# Reading Mutations in a Minibinder for Dihydrofolate Reductase

The target is dihydrofolate reductase from Treponema sp.

Target sequence: MNHLNAIFARGLNGEFSLSDGSLPWKNVPELSEDAKNDMTHFKNVTMGGIVIMGFNTYRTFKKPLPERINVVIDRNCGGEIAVDEKQFNFFKSLESALNYFADEKFSGQKMFLIGGAKLFEYSFSNNLVDGKIYGTVFNARFPDATAFMPGLPEGWKIIARQKNGEHSEIITYEK

Starting binder: MKEKLKNRVIVGDKKYLIFITNDGKTIFLFVGSIVYVYELDEDDDDNPYYGNYKLTKVIDLNQ

Backbone model:
Amino acid sequence: MNHLNAIFARGLNGEFSLSDGSLPWKNVPELSEDAKNDMTHFKNVTMGGIVIMGFNTYRTFKKPLPERINVVIDRNCGGEIAVDEKQFNFFKSLESALNYFADEKFSGQKMFLIGGAKLFEYSFSNNLVDGKIYGTVFNARFPDATAFMPGLPEGWKIIARQKNGEHSEIITYEK
Amino acid sequence: MKEKLKNRVIVGDKKYLIFITNDGKTIFLFVGSIVYVYELDEDDDDNPYYGNYKLTKVIDLNQ
């Protein structure tokens, strides 16, 4: 069974993105090392796997993340196509993507929901995340944020905390 | 005329007012009457989430 994990970063009040979809800690000099460390953590956790994102998150990327299968959930896409690591791969729904990657040929690859906030909310509300949850918390507030991480579903417990940088920590959850 | 994205940031007791140009190449950090201007240091195509910036200018608005 190929479990769905979640990985995200947020500010103290759950801040997830600014109005243009950008990350609130992006391009913030005081948080530069924390942001860099979070990117390294994200790469280390997701490398070789399948990353699943909503359309608004996809719009913030210049190119697909290397060495990973990049999946975009877009209700308006043209349908299922054979996946390729060199492109974004579009699916009409999270469920259709999960069904596609349930094939045993993907059993060696972990799946990660990576955003945005609405896709996290949908997946948590429907209990679709059943692996681990990795949450980076920046010890900062971002009053101009317009999207926020949802609360975690019931039954998730902290199994690890680790320092990410001077102003951040990584919290790992499991049921 | 580049639009700027406003981003207020609070780390502990420290408060920052940051404007980022729409192309993401220039950051203006306001501390009182002083503006620190950072420019994107290198091509950052391999990093979709952040850039390396260097301080290029300091402006005193109360000259």

Every structure and binding effect described here is predicted by computation rather than measured.

## 1. Tyr50→Lys

Problem: The starting binder is our incumbent. What happens when Tyr50→Lys puts a charge in its loop?

Solution: Predicted affinity hardly changes, so the incumbent stays. Tyrosine rests against target Met39, whereas lysine only grazes target Lys26. The aromatic contact appears dispensable.

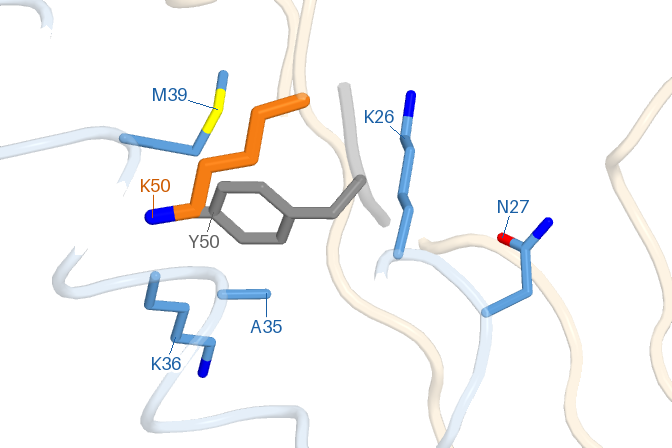
Tyr50→Lys, with the old side chain gray, the new one orange, and target residues including Lys26 and Met39 blue. Each close-up shows one of several predicted models, with close polar atoms joined by dashes; the description keeps to bonds found in a majority of the models.

## 2. Lys14→Leu

Problem: What does Lys14→Leu do in the binder's second strand?

Solution: Predicted affinity decreases sharply. Lysine only brushes target Glu30, and the mutant cannot be placed reliably. A positive charge near that acid may matter, though so faint a contact hardly explains the loss.

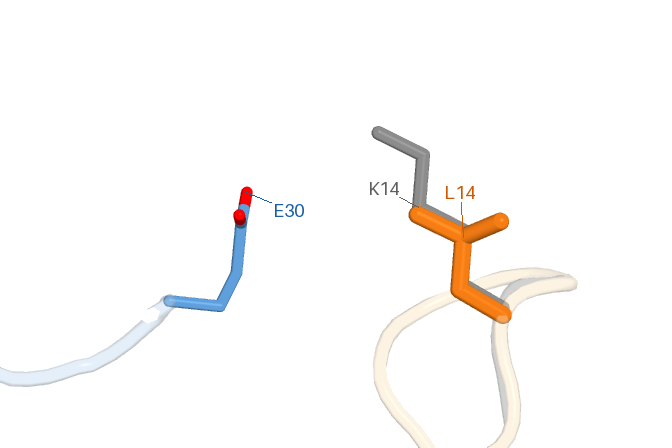
Lys14→Leu with target Glu30.

## 3. Asn47→His

Problem: Asn47→His brings a polar ring into the binder's loop. What follows?

Solution: Predicted affinity holds steady. One glancing contact, with target Met39, gives way to another, with target Lys26.

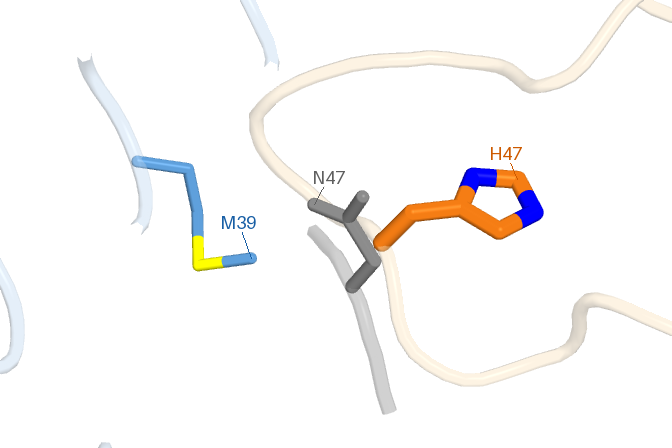
Asn47→His with target Met39.

## 4. Lys14→Arg

Problem: How does Lys14→Arg, another positive side chain in the second strand, compare?

Solution: It leaves predicted affinity about level. Arginine forms a salt bridge with target Glu30. Alongside the leucine mutant, this suggests that either positive residue serves.

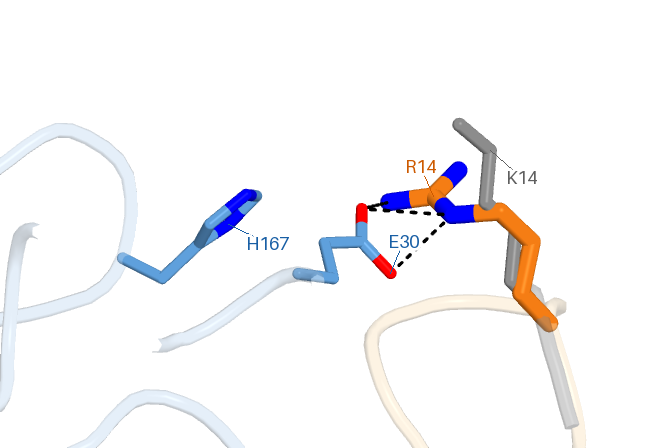
Lys14→Arg with target Glu30 and His167.

## 5. Arg8→Ala

Problem: What comes of Arg8→Ala in the binder's first strand?

Solution: Predicted affinity decreases. Arginine lies against target Pro143 and Asp144, holding the latter by a salt bridge and a hydrogen bond from the binder's backbone. Alanine merely skims Pro143. The binder shifts and finds other hydrogen bonds, which apparently fail to compensate.

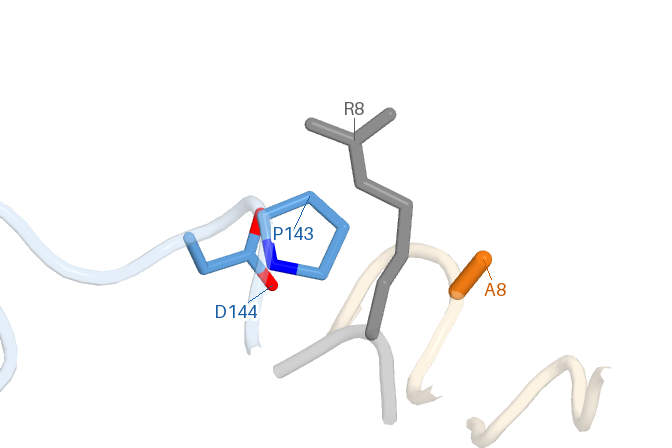
Arg8→Ala with target Pro143 and Asp144.

## 6. Pro48→Ala

Problem: Pro48→Ala makes the binder's loop more flexible. Does it matter?

Solution: Predicted affinity is essentially unchanged. Proline's light touches on target Thr60 and Leu65 disappear, so they probably contribute little.

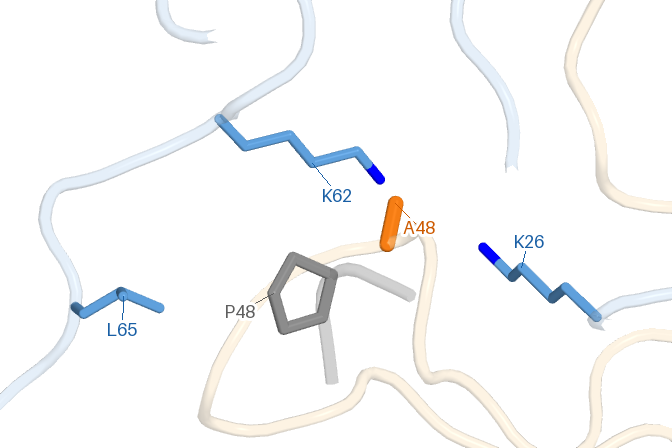
Pro48→Ala with target Lys26, Lys62 and Leu65.

## 7. Ile20→Asp

Problem: What if Ile20→Asp puts an acid in the second strand?

Solution: Predicted affinity stays much the same. Contact with target Asn27 vanishes and the binder moves. New hydrogen bonds from its loop to target Lys62 and Lys63 may offset the lost packing.

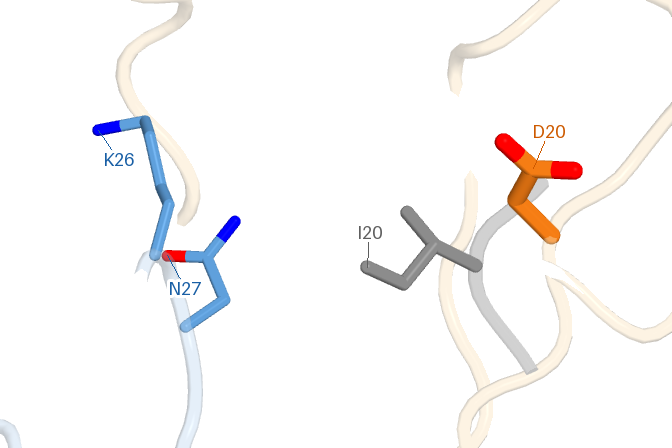
Ile20→Asp with target Lys26 and Asn27.

## 8. Pro48→Leu

Problem: How does the larger side chain of Pro48→Leu fare in the loop?

Solution: There is no clear change in predicted affinity. Leucine meets target Phe61 and its backbone hydrogen-bonds to target Lys26, yet proline, alanine and leucine all perform alike.

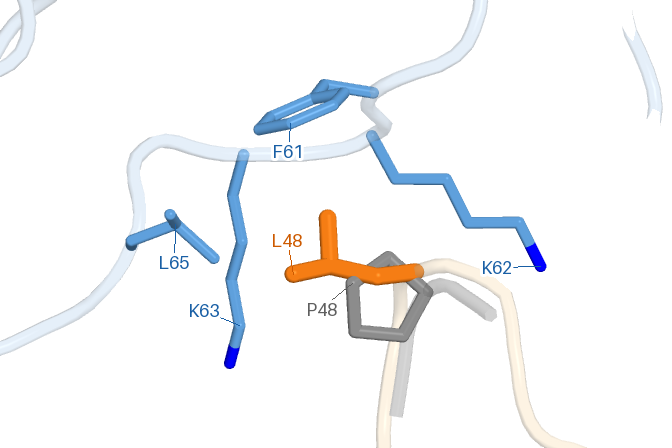
Pro48→Leu with target Phe61, Lys62, Lys63 and Leu65.

## 9. Asn47→Phe

Problem: Asn47→Phe adds a hydrophobic ring to the loop. What should we expect?

Solution: Predicted affinity barely moves. Asparagine only grazes target Met39, while phenylalanine nestles among target Met39, Phe42, Phe61 and Leu65. The chemistry matches, so the contacts leave the absence of a gain unexplained.

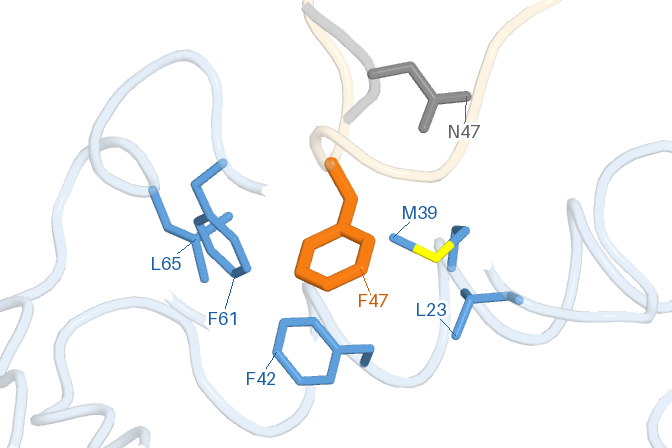
Asn47→Phe with target Leu23, Met39, Phe42, Phe61 and Leu65.

## 10. Gly51→Leu

Problem: What is the effect of Gly51→Leu, further along the loop?

Solution: The mutant roughly matches the incumbent in predicted affinity. Glycine has no lasting partner, and leucine reaches target Lys26, perhaps too flexible a surface to reward packing.

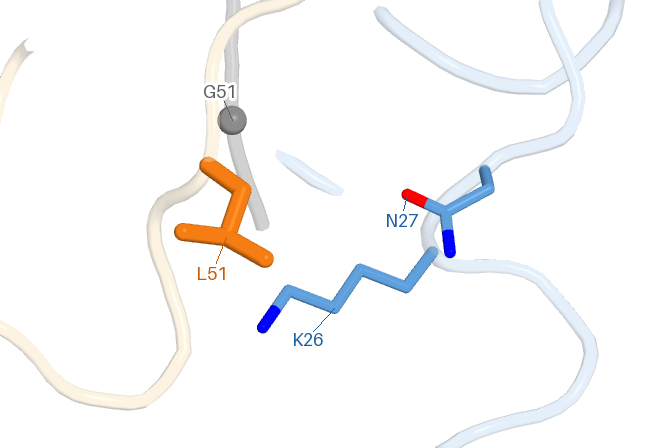
Gly51→Leu with target Lys26 and Asn27.

## 11. Arg8→Lys

Problem: Arg8→Lys exchanges positive residues in the first strand. What results?

Solution: A decrease in predicted affinity. Lysine keeps the contact with target Pro143 and both polar links to target Asp144, but loses the packing against that acid. Contacts with target Asp20 and Asn27 also lapse elsewhere. Arginine's broad, flat end group probably supplies fit as well as charge.

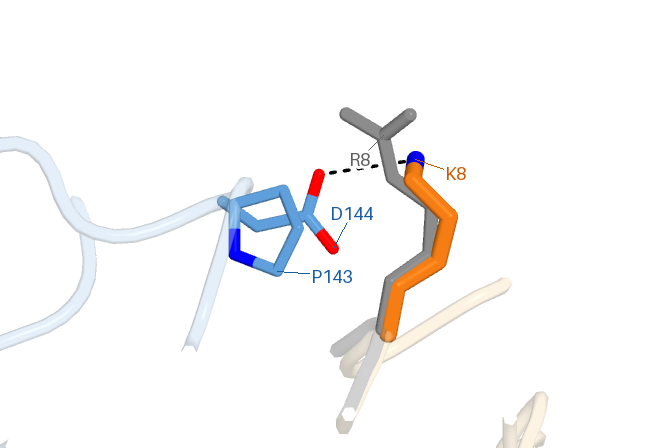
Arg8→Lys with target Pro143 and Asp144.

## 12. Asn7→His

Problem: What about the neighbouring mutation, Asn7→His?

Solution: Predicted affinity decreases. Histidine still meets target Leu18 and adds target Asp144, but lacks asparagine's hydrogen bond to the backbone of target Pro24. Binder Arg8 also loses its packing against Asp144, suggesting that the ring crowds this site.

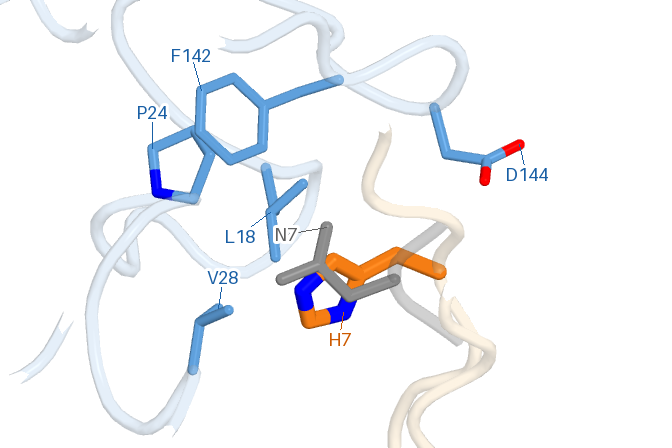
Asn7→His with target residues including Leu18, Pro24 and Asp144.

## 13. Asp44→Trp

Problem: How does the loop respond to the bulk of Asp44→Trp?

Solution: Predicted affinity remains similar. Neither residue steadily engages the target. Elsewhere, binder Lys6 gains polar contacts while binder Leu5 and Ile20 lose packing.

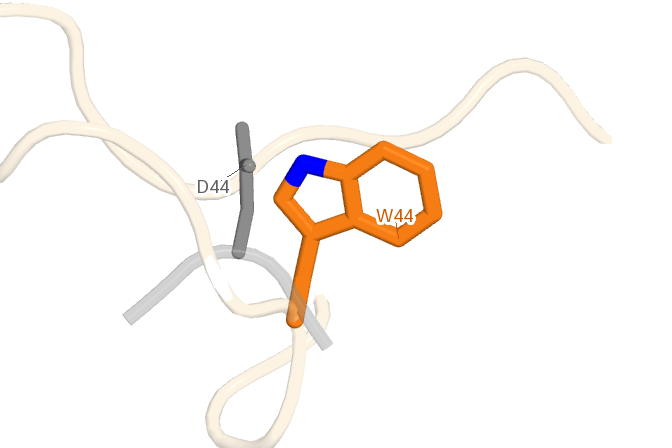
Asp44→Trp, with no target residue close enough to draw.

## 14. Val11→Gln

Problem: Val11→Gln lengthens a first-strand side chain and makes it polar. What happens?

Solution: Predicted affinity decreases steeply. Valine sits against target Leu31 and His167, a site that seems to prefer something compact and nonpolar. The mutant's placement is too uncertain to reveal what glutamine does.

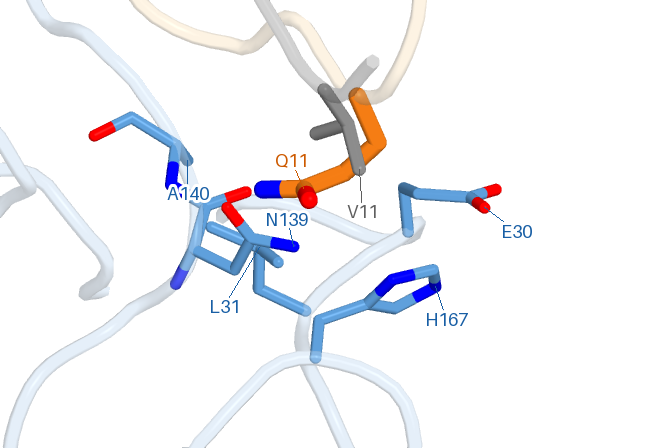
Val11→Gln laid onto the earlier design's pose, with target residues including Leu31 and His167.

## 15. Glu3→Leu

Problem: What does Glu3→Leu do near the beginning of the first strand?

Solution: Predicted affinity increases, and this mutant becomes the incumbent. Neither residue maintains contact with the target, so the effect is presumably indirect. Binder Lys6 gains a salt bridge to target Asp20 and a hydrogen bond to target Ser22, while binder Leu5 loses its packing. Binder Tyr16 replaces binder Ile18 against target Val28. The same Lys6 contacts appear with Asp44→Trp without benefit, so the cause remains unclear.

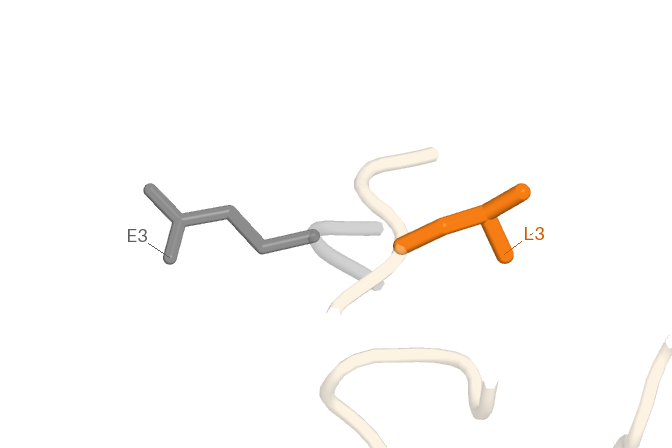
Glu3→Leu, with the old binder laid onto the new pose and no target residue close enough to draw.

## 16. Tyr50→Lys

Problem: With Leu3 now in the binder, how does the loop mutation Tyr50→Lys fare?

Solution: This time predicted affinity increases, and Lys50 is kept. In the Leu3 design, tyrosine lies along target Thr60, Phe61 and Lys62, with a hydrogen bond between its backbone and that of Thr60. Lysine preserves all this and adds a hydrogen bond to the backbone of target Arg59. The changed surroundings may explain why a previously neutral mutation now helps.

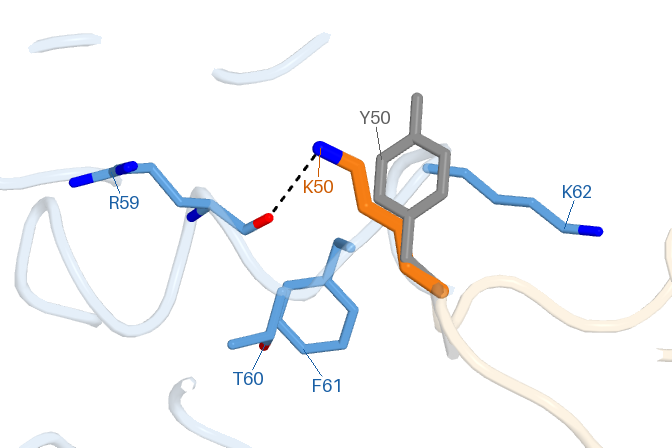
Tyr50→Lys with target Arg59, Thr60, Phe61 and Lys62.

## 17. Tyr38→Gln

Problem: What follows from Tyr38→Gln in the incumbent's fourth strand?

Solution: A large decrease in predicted affinity, so Tyr38 stays. Its ring leans on target Asn27, whereas glutamine finds no stable partner. Binder Tyr16 and Tyr36 also lose packing against target Val28 and Pro29, respectively, and binder Asp44 loses a hydrogen bond to target Lys62. The ring may brace the wider interface.

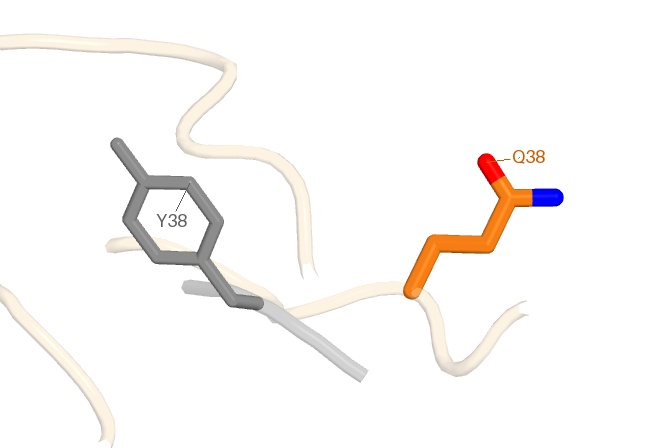
Tyr38→Gln, with the old binder laid onto the new pose and no target residue near enough to show.

## 18. Leu29→Thr

Problem: Leu29→Thr puts a smaller, polar residue in the third strand. How does it compare?

Solution: Predicted affinity increases, giving a new incumbent. Threonine retains leucine's contact with target Pro29 and adds a hydrogen bond to the backbone of target Asn27. Binder Tyr16 and Ile27 gain packing nearby, although binder Tyr53 loses its hydrogen bond to Asn27. Having both a methyl and a hydroxyl group plausibly suits this partly polar surface.

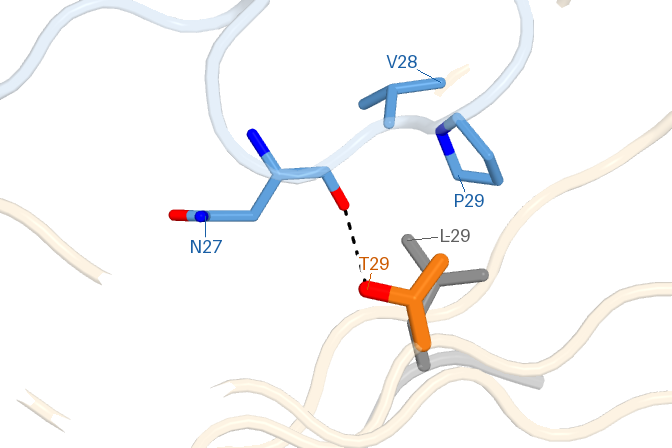
Leu29→Thr with target Asn27, Val28 and Pro29.

## What the target wants

The best design combines Glu3→Leu, Tyr50→Lys and Leu29→Thr, and its predicted affinity is far above that of the starting binder.

Final binder: MKLKLKNRVIVGDKKYLIFITNDGKTIFTFVGSIVYVYELDEDDDDNPYKGNYKLTKVIDLNQ

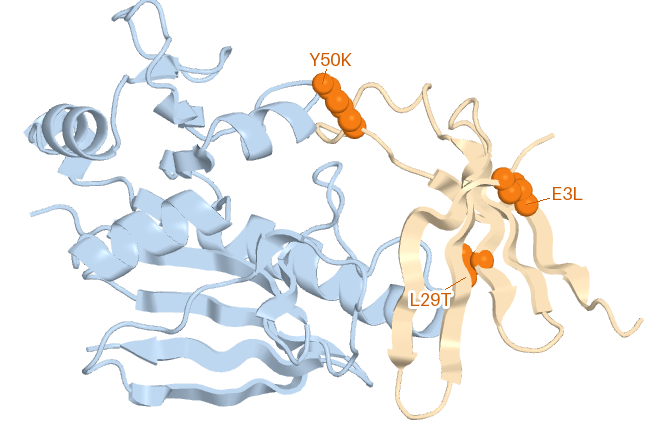
The final complex, with the target pale blue, the binder pale orange and side chains that differ from the start as orange spheres.

The predictions favor a first strand running along target Arg141 to Asp144, with binder Ile10 pairing backbone to backbone with Arg141. On that strand they prefer asparagine at 7 for the backbone of target Pro24, arginine at 8 for target Asp144, and compact, nonpolar valine at 11 for target Leu31 and His167.

Around target Asn27 to Glu30, they favor a positive residue at binder position 14, a small hydrogen-bonding one at 29 and tyrosine's ring at 38. Leucine is preferred to glutamate at 3, and in that background lysine at 50 reaches the backbone of target Arg59.

The predictions argue against shortening Arg8 even with its charge kept, enlarging Asn7, making Val11 larger and polar, or removing the charge at 14 or the ring at 38. Extra hydrophobic bulk at binder loop positions 44, 47, 48 and 51 brings no predicted gain in the starting design, even where it adds contacts.